Q: The target is a DUF4398 domain-containing protein from a candidate division NC10 bacterium. The site is mostly helical, with aromatic rings set among acidic and polar side chains. How does a minibinder cover those rings while satisfying the polar groups beside them?

Target sequence: MGPAMTEEERAKKTAHLENSRTLGEQAYDDMYEKAHSPSAATACYNNAKEAFYAAINAANELGLTDEARRLEARLQHIKAVFRNQFP

Starting binder: MSKDKIEFIDGAKIPSKLKEGDVQRIRVKVRVDGKEYPVKPFLFNKNGVIFARIKPPFEDEIDDELLKKIFEAVQEAVEEYNKKQ

Backbone model:
């Protein structure tokens, strides 16, 4: 759907954006809760990446450029953490 | 090898018995290059050895060198503490 979304379609994408961001943050937190298991921590990391990619895509489809940039910065932060502290 | 790099906050202690599979959080301050950073390390036991993982104290800017220094300071302190047990 292009930039001329209905109010209902916009509400659905906004809810998807919010849900994806929440899932991404939760997966990031779970990565630490599963730190004792490299395979489990890596799975959580991959889930966090997938969720943030979905959130970024939703933000872009909604035309929320500043939000997309903030989500991209958050994702880069999560990647740096994983690179520095995890296998 | 001293605790001058790290300070435990609110009576936090490195747990002497942490089951494998459990993760415990503590509150510490880490000193790097003359600055103090409050962090909440996640501690876990693997094969009888305590390890730490750190959420960075900075949210908006990626500083890989600082993150590495903070992580290494915490891990070193945990390892030194384990040796004294």
């Amino acid at each position: 759907m292009g930039p001329a979304m209905t109010e209902e379609e916009r509400a659905k994408k906004t809810a998807h954006l919010e849900n994806s961001r929440t899932l991404g943050e939760q997966a990031y937190d779970d990565m630490y809760e599963k730190a004792h298991s490299p395979s489990a921590a890596t799975a959580c990391y991959n889930n966090a990446k997938e969720a943030f990619y979905a959130a970024i895509n939703a933000a872009n489809e909604l035309g929320l450029t500043d939000e997309a940039r903030r989500l991209e910065a958050r994702l880069q932060h999560i990647k740096a953490v994983f690179r520095n502290q995890f296998p | 090898m001293s605790k001058d790099k790290i300070e435990f906050i609110d009576g936090a202690k490195i747990p002497s018995k942490l089951k494998e599979g459990d993760v415990q959080r503590i509150r510490v301050k880490v000193r790097v290059d003359g600055k103090e950073y409050p962090v909440k390390p996640f501690l876990f036991n693997k094969n009888g050895v305590i390890f730490a993982r750190i959420k960075p104290p900075f949210e908006d800017e990626i500083d890989d060198e600082l993150l590495k220094k903070i992580f290494e300071a915490v891990q070193e302190a945990v390892e030194e503490y384990n040796k004294k047990q």

A: All structures and binding effects here are computed, not measured, and may be mistaken. At the start, the binder's strand 4 lies against the site. Its R53 touches target Y32, Q85 and F86 and hydrogen-bonds to the Q85 backbone. The backbone of its I54 bonds to target Y32 and Q85, and its K55 lies against target Y28 and Y32 while forming a salt bridge with D29.

On strand 3, binder F42 meets target Y32, and binder F44 covers target A35 and H36. Around the edges, binder V23 touches target E33, binder P56 and I62 reach target H77, and binder F71 rests on target Q85.

Q: How is the predicted effect of the binder mutation R53Y on affinity classified: enhancing, neutral or detrimental?

A: Detrimental. Arginine offers a long chain for target Y32 and F86 to rest against, plus a hydrogen-bond donor for the Q85 backbone. A rigid tyrosine probably cannot do both jobs, though the variant has no reliable placement to inspect. The starting design remains the baseline.

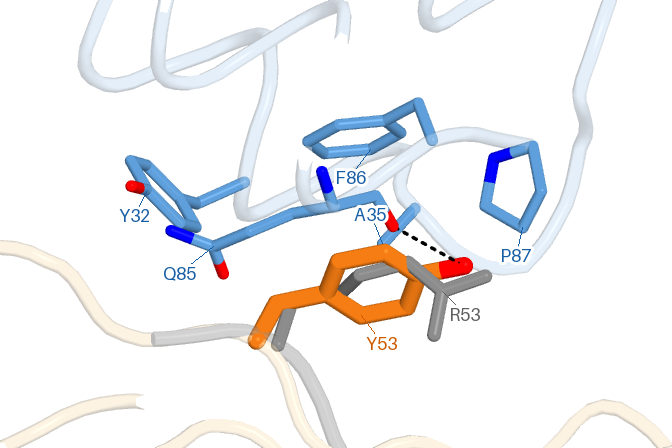
R53Y beside target Y32, Q85 and F86, with the old side chain gray, the new one orange and target residues blue. Dashes in these pictures mark polar contacts in a single prediction; the discussion ignores those that don't recur across predictions.

Q: Does K55W+D64R leave predicted affinity intact?

A: No, it drops. Tryptophan cannot form K55's salt bridge with target D29, and D64R reverses a helix 1 charge that only grazes target N84. The binding arrangement becomes uncertain, and neither mutation can be blamed alone.

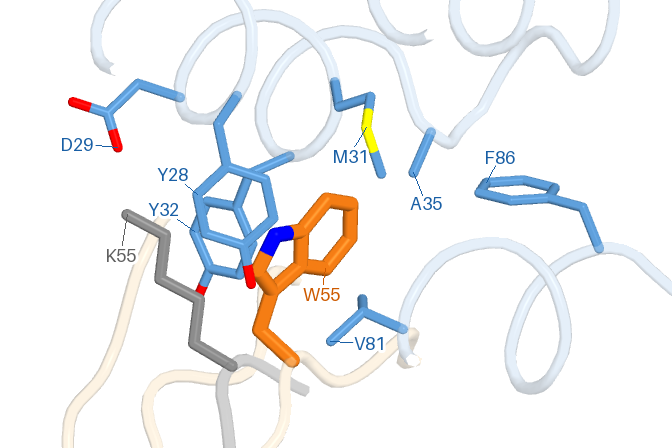
K55W among target residues including Y28, D29 and Y32.

Q: What does P56I do to predicted affinity for the target?

A: It raises it greatly. The loop proline sits against target H77 and V81, whereas isoleucine has no persistent target contact. Binder R53 gains target A35, binder I54 settles against target Q85, and binder I62 leaves target H77. Removing proline's backbone constraint may let the adjoining strand seat better. This variant becomes the baseline.

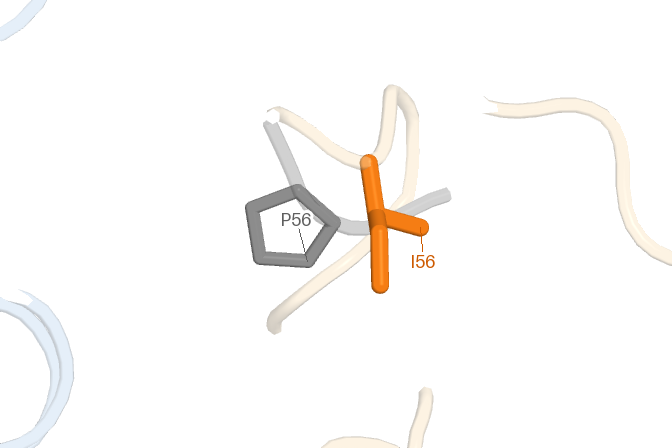
P56I, with the old binder laid onto the new pose and no target residue near enough to draw.

Q: Is it correct to say that F42Y+I62Y is predicted to outperform that baseline?

A: Correct, it is predicted to bind better. Binder Y42 keeps the contact with target Y32 and also reaches E33, while loop position 62 has no lasting target contact before or after. This pair alone cannot show which mutation helps. Both join P56I in the baseline.

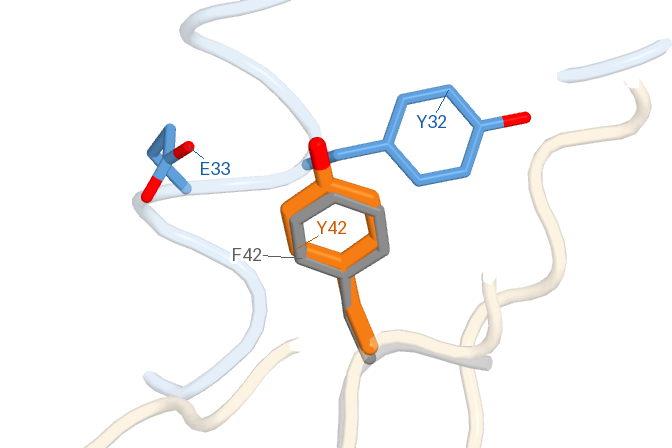
F42Y beside target Y32 and E33.

Q: Is G21L+K55P expected to be enhancing, neutral or detrimental?

A: Strongly detrimental. Binder G21, in a loop, only brushes target H36, while K55 pairs with target D29 and leans on Y32. No dependable pose emerges for the variant. Proline removes the charge and may distort strand 4, but losing the flexible glycine could also matter.

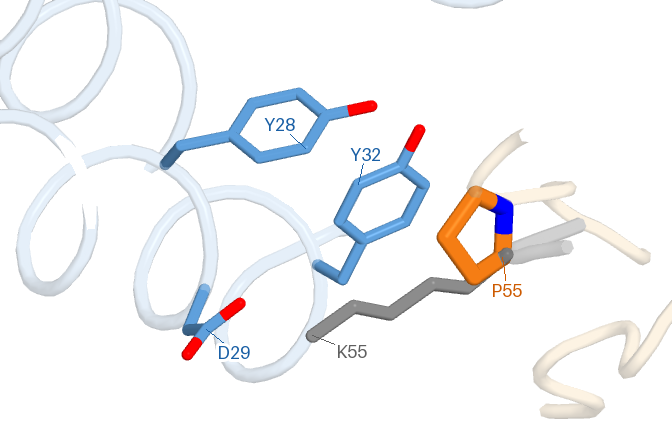
K55P beside target Y28, D29 and Y32.

Q: Does computed affinity survive K5Y intact?

A: No, it falls steeply. Neither residue at this loop position holds a target contact. Elsewhere, binder Y42 loses target E33 and binder R53 loses target A35, but the contacts do not explain how the mutation causes this.

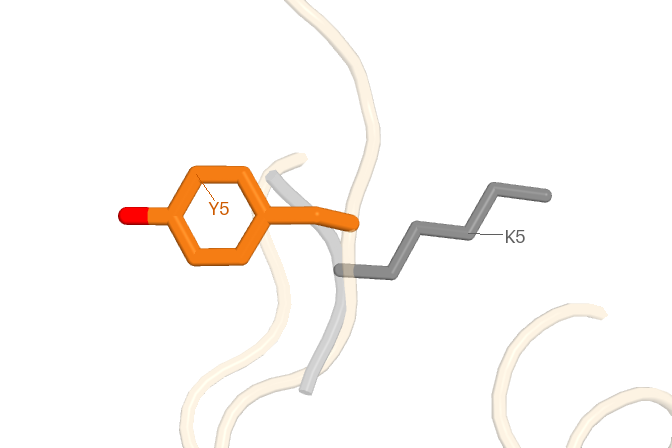
K5Y, with no target residue close enough to draw.

Q: What does Y42N+K55I do to modelled affinity?

A: It reduces it sharply. Binder N42 still touches target Y32 and bonds to its backbone, and binder I55 lies against target Y28 and Y32 without the D29 salt bridge. The binder shifts, bringing its R25 and K40 onto the target but breaking the hydrogen bonds from R53 to target Q85 and from I54 to target Y32. The new contacts apparently cannot replace that strand 4 network.

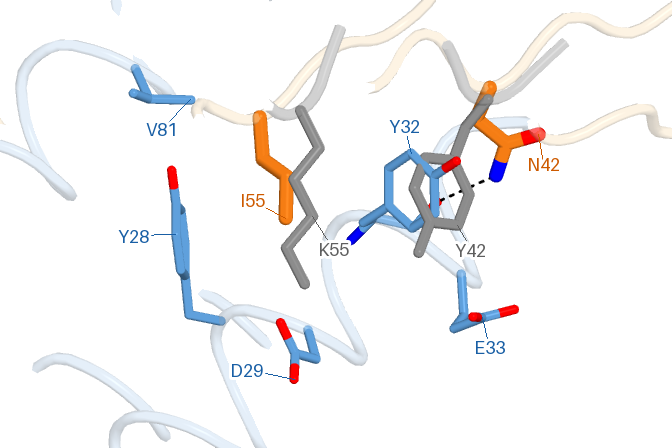
Y42N+K55I with target Y28, D29, Y32, E33 and V81.

Q: Is A52W+L67N predicted to outperform the baseline?

A: No, it is predicted to underperform badly. On strand 4, A52 skims target Q85, but the bulky W52 finds no stable partner. On helix 1, L67N turns a glancing contact with target H77 into a hydrogen bond. The pose moves: binder F58 meets target A73, R74 and H77, while binder E59 loses target Y28 and binder Y42 loses target E33. Either mutation might disturb the binder's own packing.

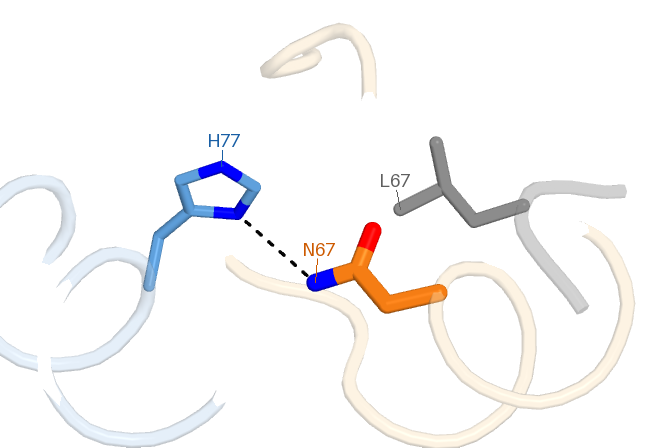
L67N beside target H77.

Q: How do the predictions classify D22E+Y42Q?

A: As highly detrimental. Binder E22 loses the loop aspartate's faint contact with target H36, and binder Q42 keeps target Y32 but not E33. Binder V23 and R53 also let go of target H36 and A35 respectively, though binder D64 gains a hydrogen bond to target H77. The missing ring is a plausible cause, but it is not isolated here.

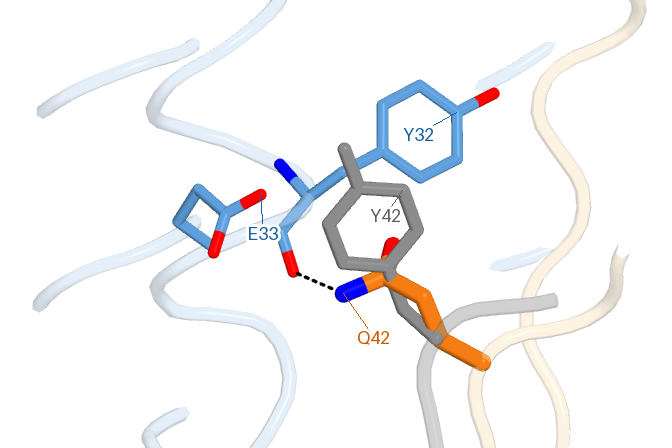
Y42Q beside target Y32 and E33.

Q: Does V23Q+I54D preserve the expected affinity?

A: No, it drops a long way. In the baseline, V23 rests on target H36 and the I54 backbone bonds to target Y32 and Q85. The variant cannot be placed with confidence. Aspartate suits strands poorly and may unsettle that backbone, while glutamine makes a small nonpolar contact larger and polar.

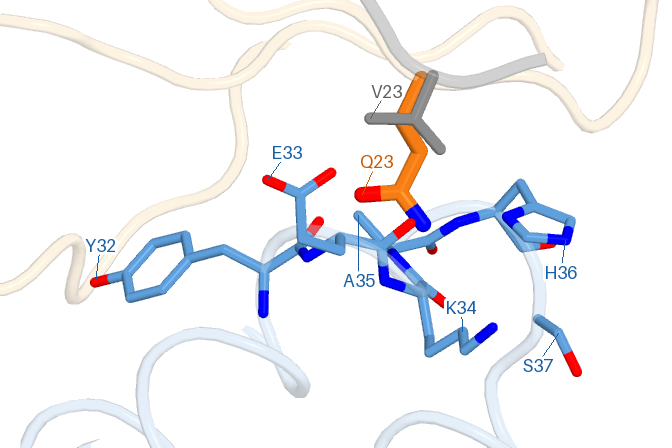
V23Q laid onto the earlier design's pose, near target residues including E33, A35 and H36.

Q: What does Y42M alone do to predicted affinity?

A: It reduces it greatly. Methionine touches target Y32 but not E33. Binder V23 and F44 both lose target H36, and binder R53 loses target A35, despite new contacts from binder R25, F51 and D64. This suggests that a flexible hydrophobic chain cannot stand in for a flat ring.

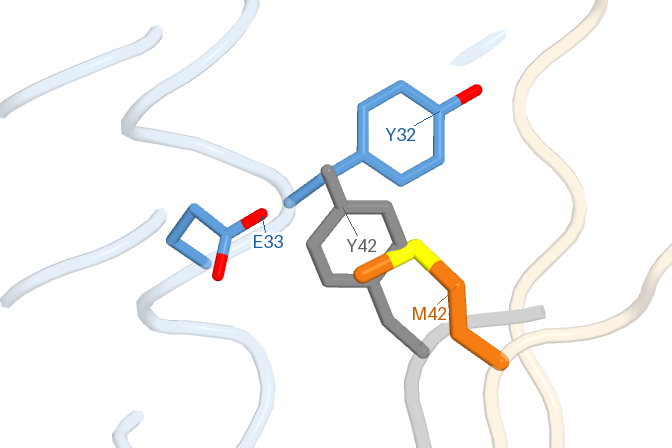
Y42M beside target Y32 and E33.

Q: Is it correct that V23T+K55I beats the baseline in modelled binding?

A: Incorrect, it falls far short. Binder T23 loses target H36, and binder I55 trades the salt bridge with target D29 for contact with Y28. As with Y42N+K55I, the binder shifts, its R25 pairs with target E33, and the same strand 4 hydrogen bonds break. The repetition points toward K55I without proving it responsible.

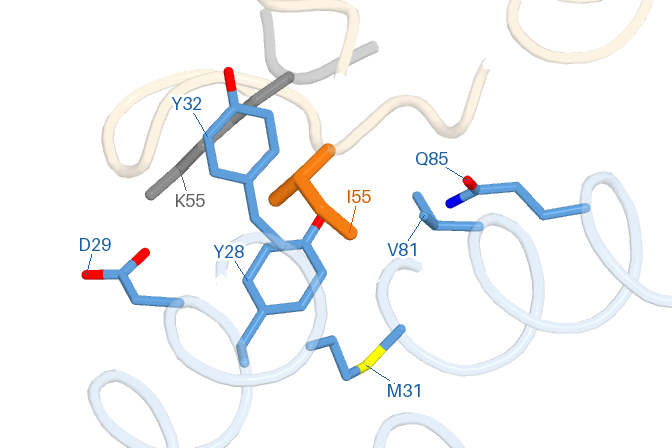
K55I among target residues including Y28, D29, Y32 and Q85.

Q: Is the computed effect of E59H+D60W enhancing, neutral or detrimental?

A: Severely detrimental. Both acidic loop residues form salt bridges with target R74, and binder E59 also hydrogen-bonds to target Y28 and H77. Neither replacement keeps a regular contact, and the pose shifts. Losing that polar network, adding bulk, or both may account for the result.

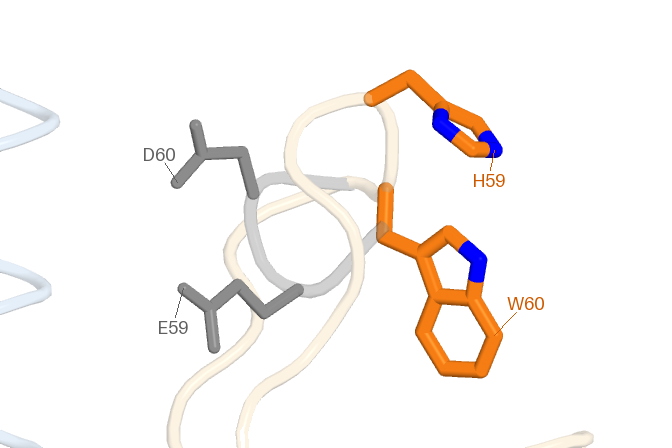
E59H+D60W, with the old binder laid onto the new pose and no target residue near enough to draw.

Q: Does D22P leave predicted affinity intact?

A: Yes, it is about the same. Proline grazes target H36 just as aspartate does. Neighboring binder V23 adds contacts with target E33 and A35 and a backbone hydrogen bond to H36, so extra contacts need not mean an improvement. D22P is not carried forward.

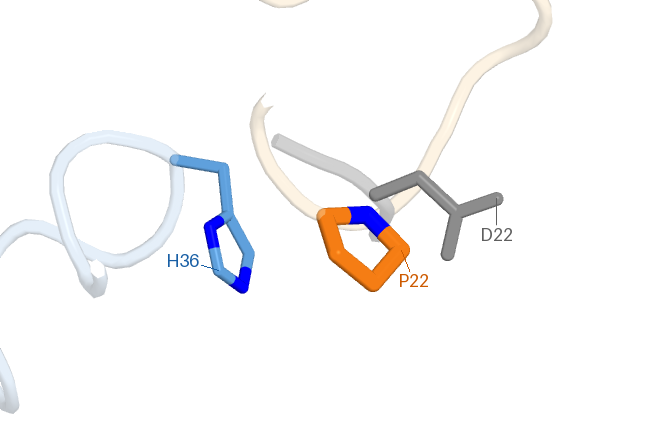
D22P beside target H36.

Q: What does G21S+Y42L do to expected affinity?

A: It lowers it markedly. The baseline has G21 just reaching target H36 and Y42 against target Y32 and E33, whereas the variant has no trustworthy pose. The result fits a need for a ring at binder position 42, although replacing the loop glycine may contribute.

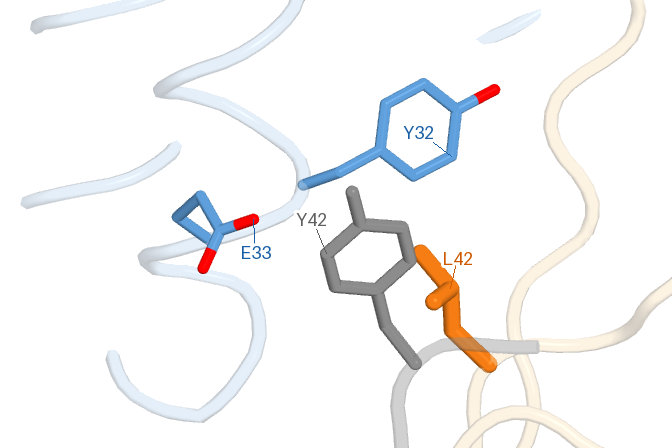
Y42L beside target Y32 and E33.

Q: Does Y42F outperform the baseline in predicted binding?

A: No, it is on par. Phenylalanine touches both target Y32 and E33, so the ring appears to matter and the hydroxyl little. This reversal also hints that I62Y contributes to the gain from F42Y+I62Y, though no direct contact explains it. The baseline keeps Y42.

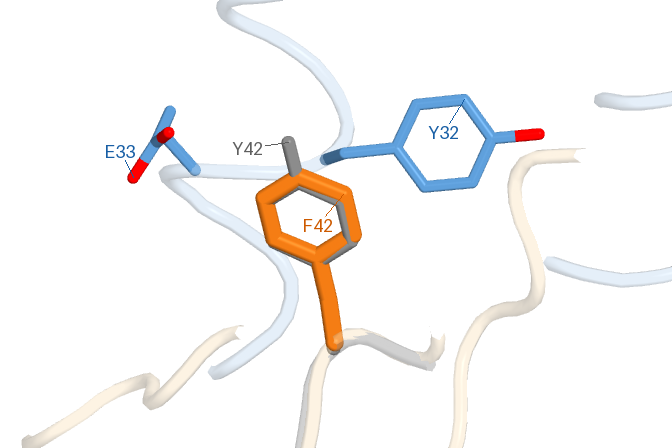
Y42F beside target Y32 and E33.

Q: How is the modelled effect of F58K+D60K classified?

A: Enhancing. In this loop, F58 has no sustained target contact, while K58 lightly touches target E25 and R74. Binder K60 gives up the aspartate's salt bridge with target R74. Binder V23, I54 and I56 gain contacts with target E33, Q85 and H77 respectively, while binder Y42 loses target E33 and binder E59 loses target Y28. Better seating around strand 4 may outweigh the losses, but neither lysine can take the credit alone. Both enter the baseline.

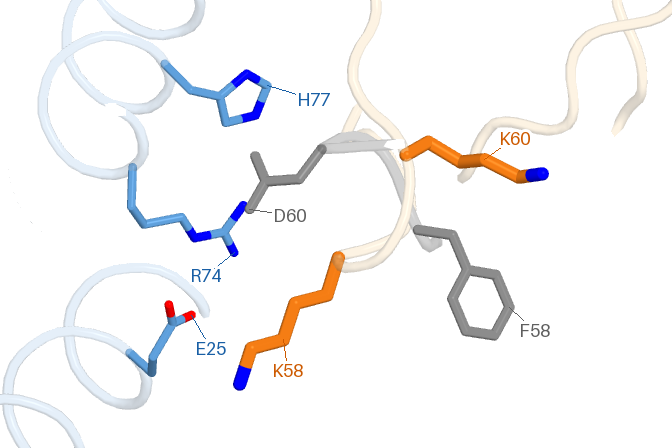
F58K+D60K with target E25, R74 and H77.

Q: Does Y42R leave the new baseline's predicted affinity intact?

A: No, it drops heavily. Arginine still touches target Y32 and forms a salt bridge with target E33, as does binder R25, but binder V23 loses target E33 and H36. Even a complementary charge seems a poor exchange for the aromatic ring.

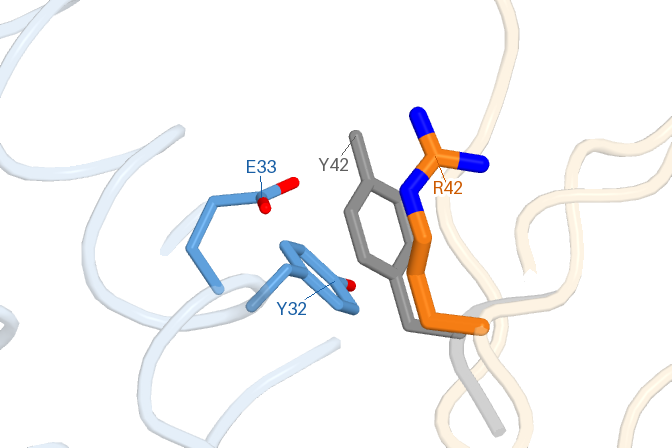
Y42R beside target Y32 and E33.

Q: Which design comes out best overall?

A: The one carrying F42Y+P56I+F58K+D60K+I62Y. It is predicted to bind far better than the start, with a confidently modelled interface.

Final binder: MSKDKIEFIDGAKIPSKLKEGDVQRIRVKVRVDGKEYPVKPYLFNKNGVIFARIKIPKEKEYDDELLKKIFEAVQEAVEEYNKKQ

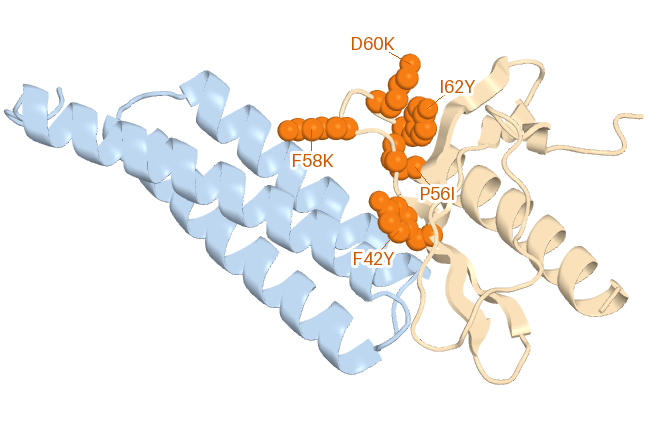
The whole final complex, with the target pale blue, the binder pale orange and side chains that differ from the start as orange spheres.

Q: What does this target want from a binder?

A: The predictions favor a strand held against target Y32 and Q85. That means arginine at binder position 53 for packing and hydrogen bonding, a strand-friendly residue such as isoleucine at 54, and lysine at 55 to pair with target D29. The evidence for 54 and 55 comes only from paired mutations. Binder position 42 does best with tyrosine or phenylalanine against target Y32.

Nonpolar side chains complete the interface: binder V23 and F44 around target H36, binder I56 at target H77, and binder F71 against target V81, N84 and Q85. In the loop after strand 4, the predictions prefer isoleucine to proline at 56, lysines together at 58 and 60, and possibly tyrosine at 62.

They disfavor nonaromatic replacements at 42, tyrosine at 5 or 53, and variants that give up K55 or shift strand 4 off its hydrogen bonds, even when new salt bridges appear elsewhere.